The target is a four helix bundle protein from Candidatus Saccharibacteria.

Target sequence: MVGKITSFESLTVWQETQLFAVEVYKATRTFPKEELFAITSQLRRAATSISANIAEGFGRTAVNDKVRFYTMAYGSLLEVKNFPYLSEKLGYLRKDRLDNLIEQSVACQKLINAFKTGLKNGQ

Starting antibody Fv, numbered sequentially along each chain: VH: QVQLQESGGGLVQPRGSLKLSCAASGFIFDNVHMNWVRQAPGKGLEWVARIEHEYYSYATYYADSVRDRFTISRDDSQSMLYLQMNNLKTEDTGIYYCVRDRFFAPLAYWGQGTTLTVSS VL: DIQLTQSPSSLAVSAGEKVTMNCKSSQNLLLPGYNINSLAWYRQKPGQSPKLLIYWASDRASGVPDRFTGSGSGTDFTLTISSVQAEDLAVYYCKQDYSLYTFGGGTKLEIK

Here is the predicted structure of the unmutated complex.
């Protein structure tokens, strides 16, 4: 859990949001082809944006810039969190995949919030 | 529904070996970390070993009391966790729990345990 | 190694009473870069596996009644049960996850 913070790759929040994006790609691999440029592309773009915004925020020097990017990461996470429910109702997503994605999204949500709060409190 | 079922416990002589198994079901196994935690009779809880999932390169960690004697491993295709225990000592006696691990609620899901007794 | 010292080792109370138990860490458990105290509380009823009650010092795990409250930061942590019920007879353990895992020695709660 604890390690040196020398790069964004060592951040738990980056690592776990990257893992979440991988799981979104796995889950959407079986979506119907007609969704490729609809739900599939939108979900994958939002999923990859989470960790990308964390990496961008890490590279910023101003605290306000960091907070802006971490807030965008949080927004992208909520965008992704919406789709598993819809995808399950449409029959694109098995219940165990839905449960896994929801569990990971909640975990990532809490971790992003803790990371932002830690920054604001001088951590 | 998360389920963890330990097996393979029993009576073993000192310096003997035993392999514990844990069958996992009801969740995606290959994206969680797994642990063994033990409890000697009438005593508290002691963490034994951890194995991380593939994204973290299956890194392994051990308590000092079991380092070089115990080996944790996993088979993601069968959703199985293992603990190979060599050179067993009487102080290794106890209930061994299989425990699922995630960063925001570490050690949240526990099996019912399997009992190891090491005595001559 | 991070040592956790729990107190008291045991206590007995009547149903409906408030209970407070403590966990002290040999080092600060606040995770650098995050606002997270890496401390959890578990309840182990007789003959059962441990159940997670509180993580990150103060967050209730799913399904845990609101009579269980975790508090504290840094090195000093408290589990409070606001109105003890008969089923709360158990041993309570704190556990750090700042660096691998260490459990405290436990606090045994008895109901008079």
């Amino acid at each position: 859990m604890v390690g040196k913070i020398t790069s964004f790759e060592s951040l738990t929040v980056w690592q776990e949001t990257q893992l979440f994006a991988v799981e979104v790609y796995k889950a959407t691999r079986t979506f119907p082809k007609e969704e490729l440029f609809a739900i599939t592309s939108q979900l994958r773009r939002a999923a990859t944006s989470i960790s990308a915004n964390i990496a961008e925020g890490f590279g910023r020097t101003a605290v306000n810039d960091k907070v802006r990017f971490y807030t965008m990461a949080y927004g992208s996470l909520l965008e992704v969190k919406n789709f598993p429910y819809l995808s399950e109702k449409l029959g694109y997503l098995r219940k165990d995949r839905l449960d896994n994605l929801i569990e990971q999204s909640v975990a990532c949500q809490k971790l992003i919030n803790a990371f932002k709060t830690g920054l604001k409190n001088g951590q | 529904q998360v389920q963890l079922q330990e097996s393979g416990g029993g009576l073993v002589q000192p310096r003997g070996s035993l392999k514990l198994s844990c069958a996992a079901s009801g969740f995606i196994f290959d994206n969680v970390h797994m642990n063994w935690v033990r409890q000697a009779p009438g005593k508290g809880l002691e963490w034994v070993a951890r194995i991380e999932h593939e994204y973290y390169s299956y890194a392994t960690y051990y308590a000092d009391s079991v380092r070089d004697r115990f080996t944790i491993s996993r088979d993601d295709s069968q959703s199985m966790l293992y603990l190979q225990m060599n050179n067993l000592k009487t102080e290794d006696t106890g209930i061994y729990y299989c425990v699922r691990d995630r960063f925001f609620a570490p050690l949240a899901y526990w099996g019912q345990g399997t009992t190891l007794t090491v005595s001559s | 190694d991070i040592q956790l010292t729990q107190s008291p080792s045991s206590l007995a109370v009547s149903a409906g009473e408030k209970v407070t138990m403590n966990c002290k860490s040999s080092q600060n458990l606040l995770l650098p870069g995050y606002n997270i105290n890496s401390l959890a509380w578990y309840r182990q009823k007789p003959g059962q596996s441990p159940k997670l009650l509180i993580y990150w010092a103060s967050d209730r795990a799913s399904g845990v009644p609101d009579r269980f409250t975790g508090s504290g930061s840094g090195t000093d942590f408290t589990l409070t049960i606001s109105s003890v019920q008969a089923e709360d007879l158990a041993v309570y353990y704190c556990k750090q996850d700042y660096s691998l895992y260490t459990f405290g020695g436990g606090t045994k709660l008895e109901i008079k």

All structures and effects on binding described here come from computation, and none has been measured by experiment.

With VL Y55W/Y98I in place, predicted binding stays about level. The hydrogen bond from framework residue VL Tyr55 to target Lys110 gives way to packing by tryptophan, while VL Ile98 in CDR-L3 loses the tyrosine's contact with target Val2. Lys110 seems to accept either kind of partner, and Val2 appears dispensable. The starting design remains the parent sequence.

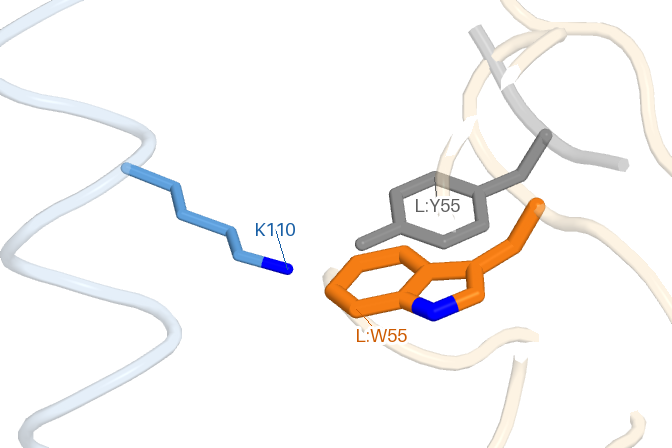
VL Y55W beside target Lys110, with the old side chain in gray, the new one in orange and the target's residues in blue. The close-ups each come from a single predicted structure, whose polar contacts are dashed; the text goes by what most predictions agree on, which may be fewer bonds.

For the VL Y34F mutant, predicted binding deteriorates sharply. In CDR-L1, VL Tyr34 lies against target Val13, Leu111 and Phe115, hydrogen bonds to the backbone of Thr12 and Val13, and makes a backbone hydrogen bond to Gln123. The mutant yields no reliable model of the complex. Since phenylalanine lacks only the hydroxyl, a polar group that can reach the target backbone is probably what anchors this position. Tyrosine stays.

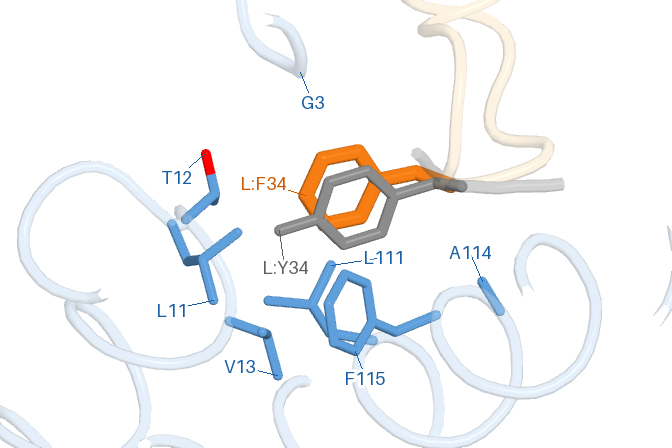
VL Y34F with target Thr12, Val13, Leu111, Phe115 and neighboring residues.

Looking at VH V32K, the computed binding verdict is neutral. VH Val32 in CDR-H1 has no lasting contact with the target, whereas the longer lysine reaches target Asn100 and forms a hydrogen bond. That bond alone brings no clear gain, and the parent sequence is unchanged.

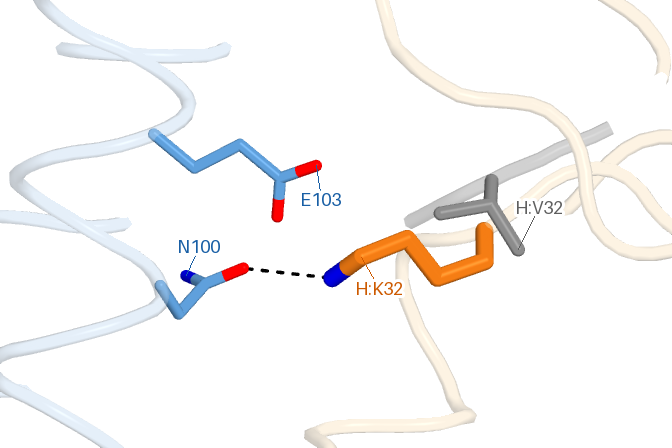
VH V32K near target Asn100 and Glu103.

With VH I28Q/Y55S in place, predicted binding falls steeply. In the parent sequence, VH Ile28 in CDR-H1 rests on target Asn100, and VH Tyr55 in CDR-H2 covers target Leu19. The mutant cannot be placed on the target with confidence. Both replacements give up nonpolar surface, a plausible cause, but their shares cannot be separated. Neither is kept.

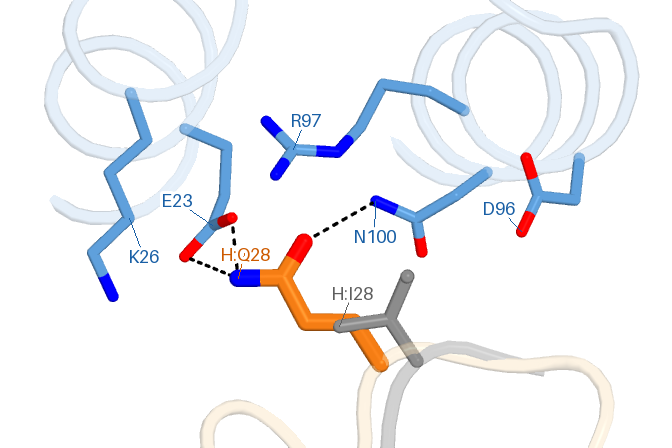
VH I28Q with target Glu23, Lys26, Asp96, Arg97 and Asn100.

For the VH Y56M and VL D97H mutant, binding probably persists much as before in the model. VH Tyr56 in CDR-H2 hydrogen bonds to target Glu16, while methionine only grazes Gln15. VL position 97 in CDR-L3 has no steady contact with either side chain. A salt bridge appears between VH Asp30 and target Lys26 and may offset the lost bond. The parent sequence stands.

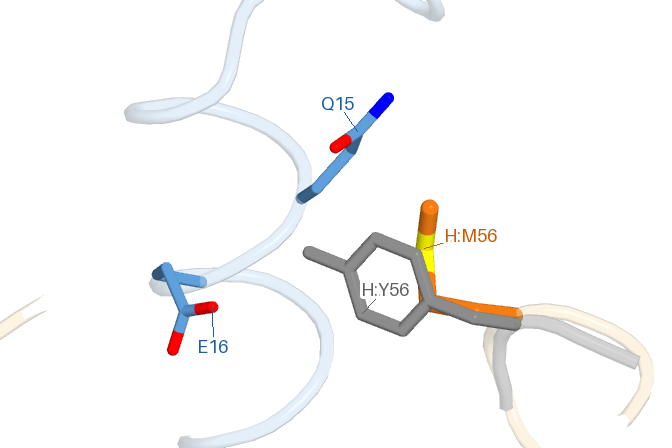
VH Y56M beside target Gln15 and Glu16.

Looking at VH V32K/D101E, the predicted verdict is favorable. VH Lys32 again hydrogen bonds to target Asn100. Neither aspartate nor glutamate at VH position 101 in CDR-H3 holds a contact with the target, and VH Arg102 loses its salt bridge to target Glu103, so the contacts do not explain the gain. Because V32K alone is neutral, D101E seems to matter, by itself or with the lysine, perhaps through the shape of the loop. This mutant becomes the parent sequence.

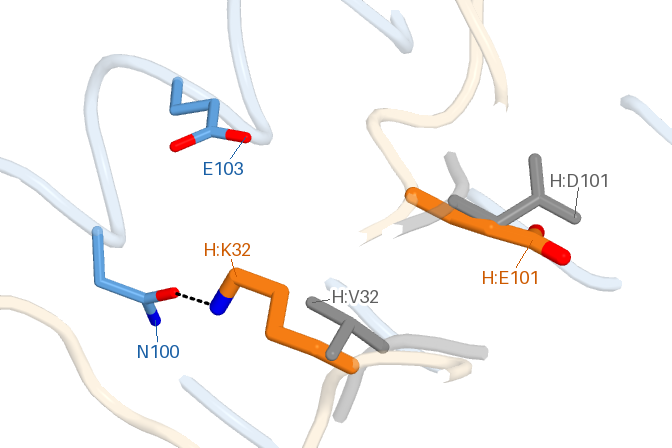
VH V32K/D101E near target Asn100 and Glu103.

With VL L31K in place, predicted binding rises. VL Leu31 in CDR-L1 does not engage the target, but lysine both lies against target Thr12 and hydrogen bonds to it. A long side chain with a polar tip suits threonine, which offers a methyl group and a hydroxyl, and this likely underlies the gain. VH Arg102 also picks up packing against target Glu103. The replacement is carried forward.

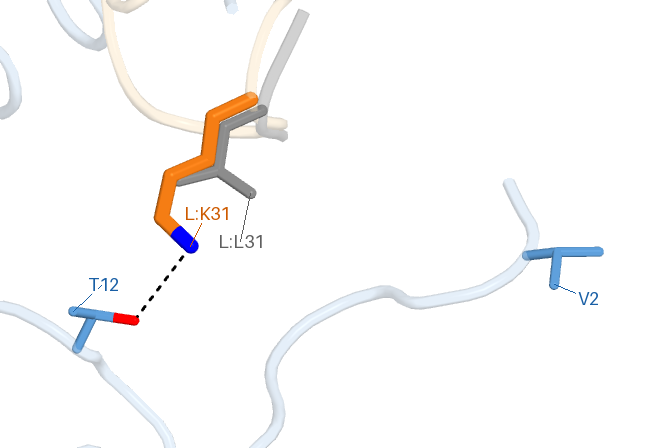
VL L31K with target Val2 and Thr12.

For the VH Y56L mutant, modelled binding is essentially unchanged. Leucine gives up both the tyrosine's hydrogen bond to target Glu16 and its contact with Leu19, while VH His53 comes to rest on Leu19. Together with the methionine result, this suggests that VH Tyr56 is not essential, perhaps because its neighbors can cover Leu19. The parent sequence is retained.

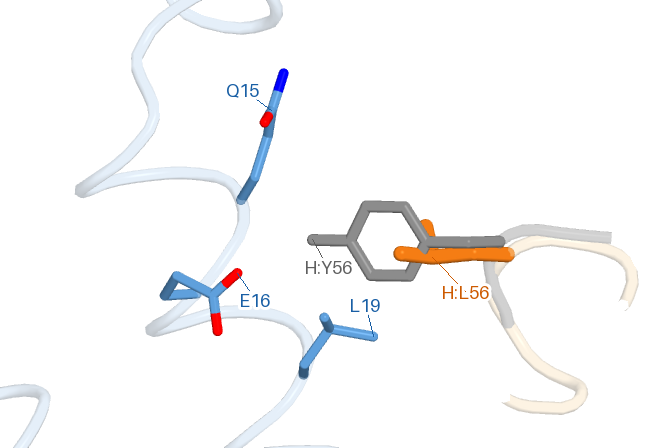
VH Y56L near target Gln15, Glu16 and Leu19.

Looking at VH F104H with VL Y34D, the computed verdict is neutral. In CDR-H3, VH His104 touches the same target residues as phenylalanine does in this comparison: Thr12, Glu16, Ala107 and Leu111. VL Asp34 loses the ring's packing against target Val13, Leu111, Ala114 and Phe115. However, it preserves the hydrogen bonds to the backbone of Thr12 and Val13, adds one to Thr12 itself and nestles against Leu11 and Thr12.

Elsewhere, VL Pro32 gains contact with target Gly3 and Ile5, and VL Asn35 changes how it bonds to the Ala114 backbone. VH Tyr55 leaves target Val22, and VH Tyr56 loses its bond to Glu16. Although the replacements are not separated, the contrast with Y34F suggests that hydrogen bonding matters more than the ring at VL position 34. Neither is adopted.

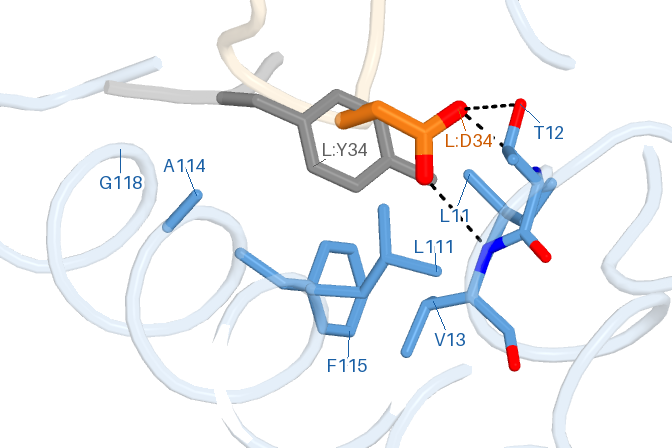
VL Y34D with target Leu11, Thr12, Val13, Leu111, Ala114 and Phe115.

With VL W56T in place, predicted binding holds roughly steady. In CDR-L2, threonine still meets target Lys110 as tryptophan does, so a large ring seems unnecessary there. VL Asn35 loses its backbone hydrogen bond to target Ala114 and its contact with Thr117, at no clear net cost. The parent sequence keeps tryptophan.

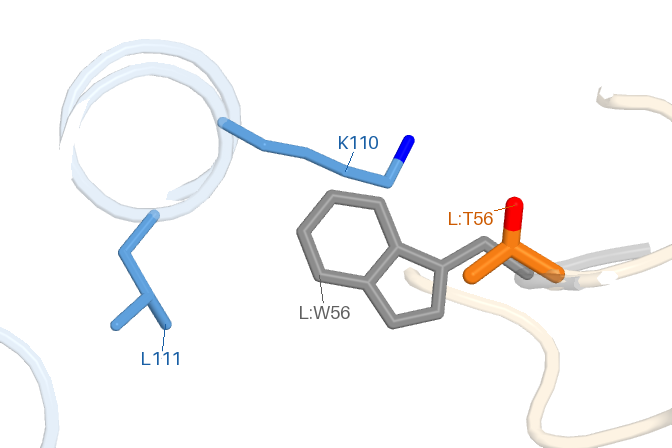
VL W56T beside target Lys110 and Leu111.

For the VH F103V mutant, binding is predicted to improve. VH Phe103 in CDR-H3 contacts target Ala107 in the parent sequence, whereas the smaller valine fits against Glu16, Ala107 and Leu111. VL Tyr34 gives up its own contact with Leu111. A compact, branched side chain may settle more closely against these helices than a bulky ring can. Valine joins the parent sequence.

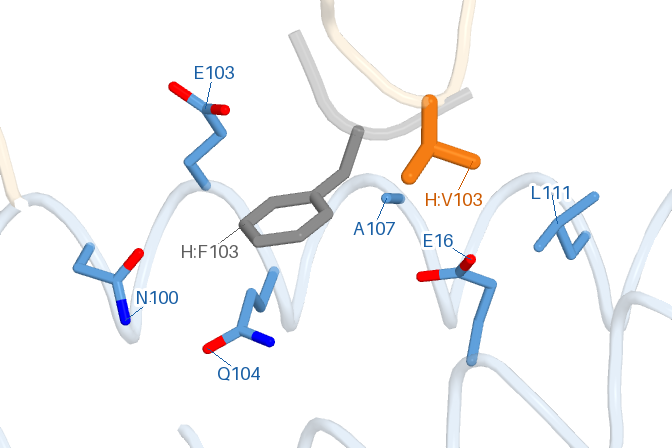
VH F103V with target Glu16, Ala107, Leu111 and nearby residues.

Looking at VH F104Y with VL N35D, the predicted verdict is favorable. VH Tyr104 lies against target Val106, Ala107 and Lys110, just as phenylalanine does in the current parent sequence. In CDR-L1, VL Asp35 keeps the asparagine's backbone-to-backbone hydrogen bond with target Ala114 and its contact with Thr117. These unchanged contacts do not account for the gain, and neither replacement can be credited alone. Both are carried forward.

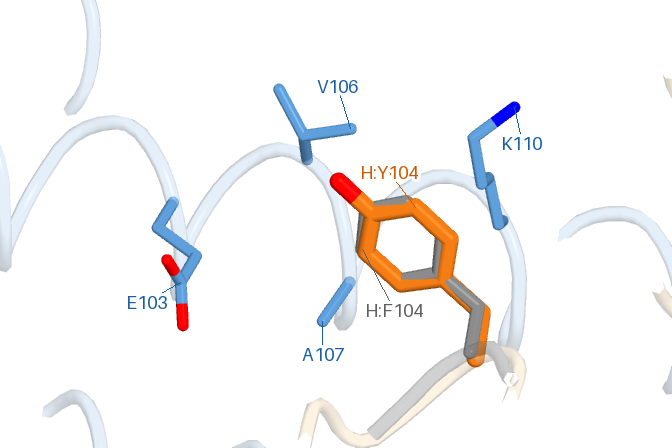
VH F104Y against target Glu103, Val106, Ala107 and Lys110.

With VL G33S in place, computed binding stays about the same. VL Gly33 in CDR-L1 only brushes target Ala114, Phe115, Gly118, Leu119 and Gln123, while serine makes firmer contact with Phe115. There is apparently room for a small side chain but little benefit from it, so glycine remains.

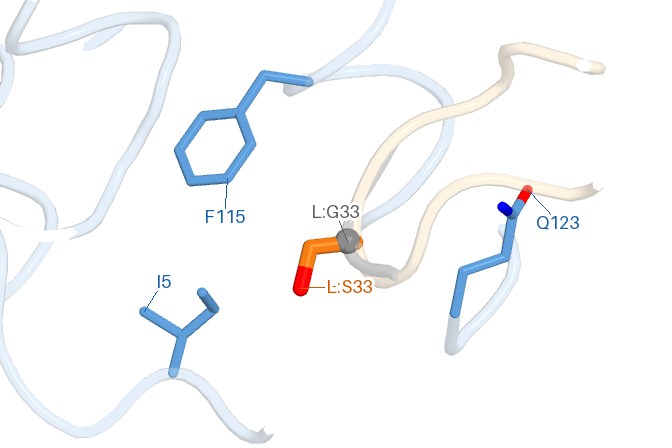
VL G33S near target Ile5, Phe115 and Gln123.

For the VL G33A/D35T mutant, predicted binding deteriorates. VL Ala33, like glycine, skims the target around Ala114 and Phe115. VL Thr35 loses the backbone hydrogen bond to target Ala114 and only grazes Thr117, Gly118 and Asn121, and VL Lys31 loses its bond to target Thr12. Since serine is tolerated at VL position 33, the branched threonine may be what unsettles CDR-L1, though neither replacement is tested alone. The parent sequence is kept.

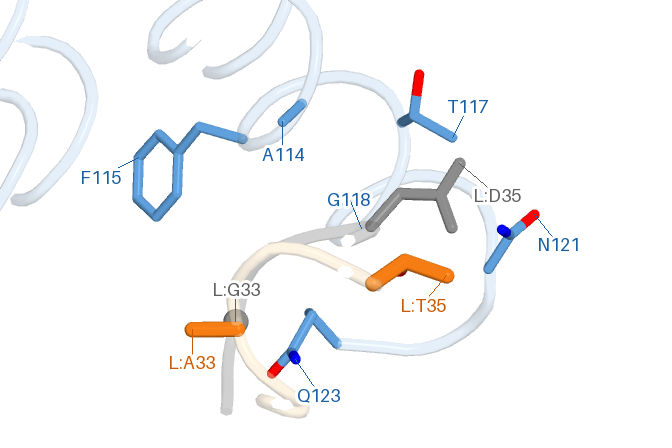
VL G33A/D35T with target Ala114, Phe115, Thr117, Gly118, Asn121 and Gln123.

The best design carries VH V32K/D101E/F103V/F104Y and VL L31K/N35D. Its predicted binding is far better than that of the start, and its interface is modelled with confidence.

Final sequence: VH: QVQLQESGGGLVQPRGSLKLSCAASGFIFDNKHMNWVRQAPGKGLEWVARIEHEYYSYATYYADSVRDRFTISRDDSQSMLYLQMNNLKTEDTGIYYCVRERVYAPLAYWGQGTTLTVSS VL: DIQLTQSPSSLAVSAGEKVTMNCKSSQNLLKPGYDINSLAWYRQKPGQSPKLLIYWASDRASGVPDRFTGSGSGTDFTLTISSVQAEDLAVYYCKQDYSLYTFGGGTKLEIK

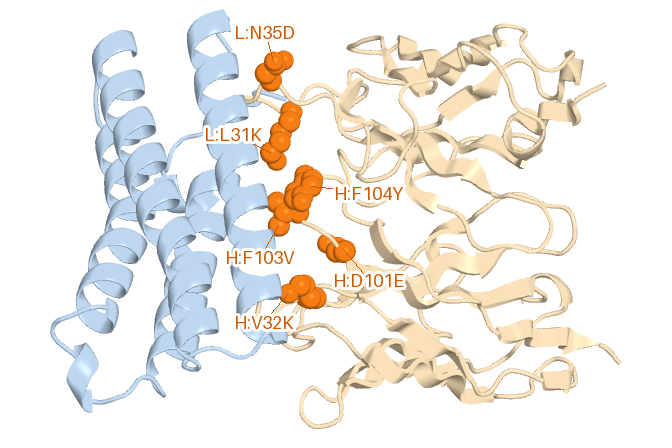
The whole final complex, with the target in pale blue, the binder in pale orange and the side chains that differ from the start as orange spheres.

Against this target, the predictions favor a CDR-L1 with polar groups directed at target Thr12 and Val13. That means lysine at VL position 31 and a hydrogen-bonding side chain at VL position 34, where tyrosine serves and aspartate is tolerated alongside VH F104H. Asparagine or aspartate at VL position 35 holds the loop beside target Ala114 and Thr117.

In CDR-H3, they favor compact valine at VH position 103 against target Ala107 and Leu111, and an aromatic ring at VH position 104 along Val106 and Lys110. VH Arg100 and Arg102 stay facing target Glu103. VH Lys32 with Glu101, and VH Tyr104 with VL Asp35, are supported as pairs. VH Ile28 near target Asn100 and VH Tyr55 over Leu19 are best left as large packing side chains.

VH position 56 and VL positions 55, 56, 97 and 98 appear forgiving of the replacements tried. The predictions argue against phenylalanine at VL position 34, against VH I28Q/Y55S and against VL G33A/D35T.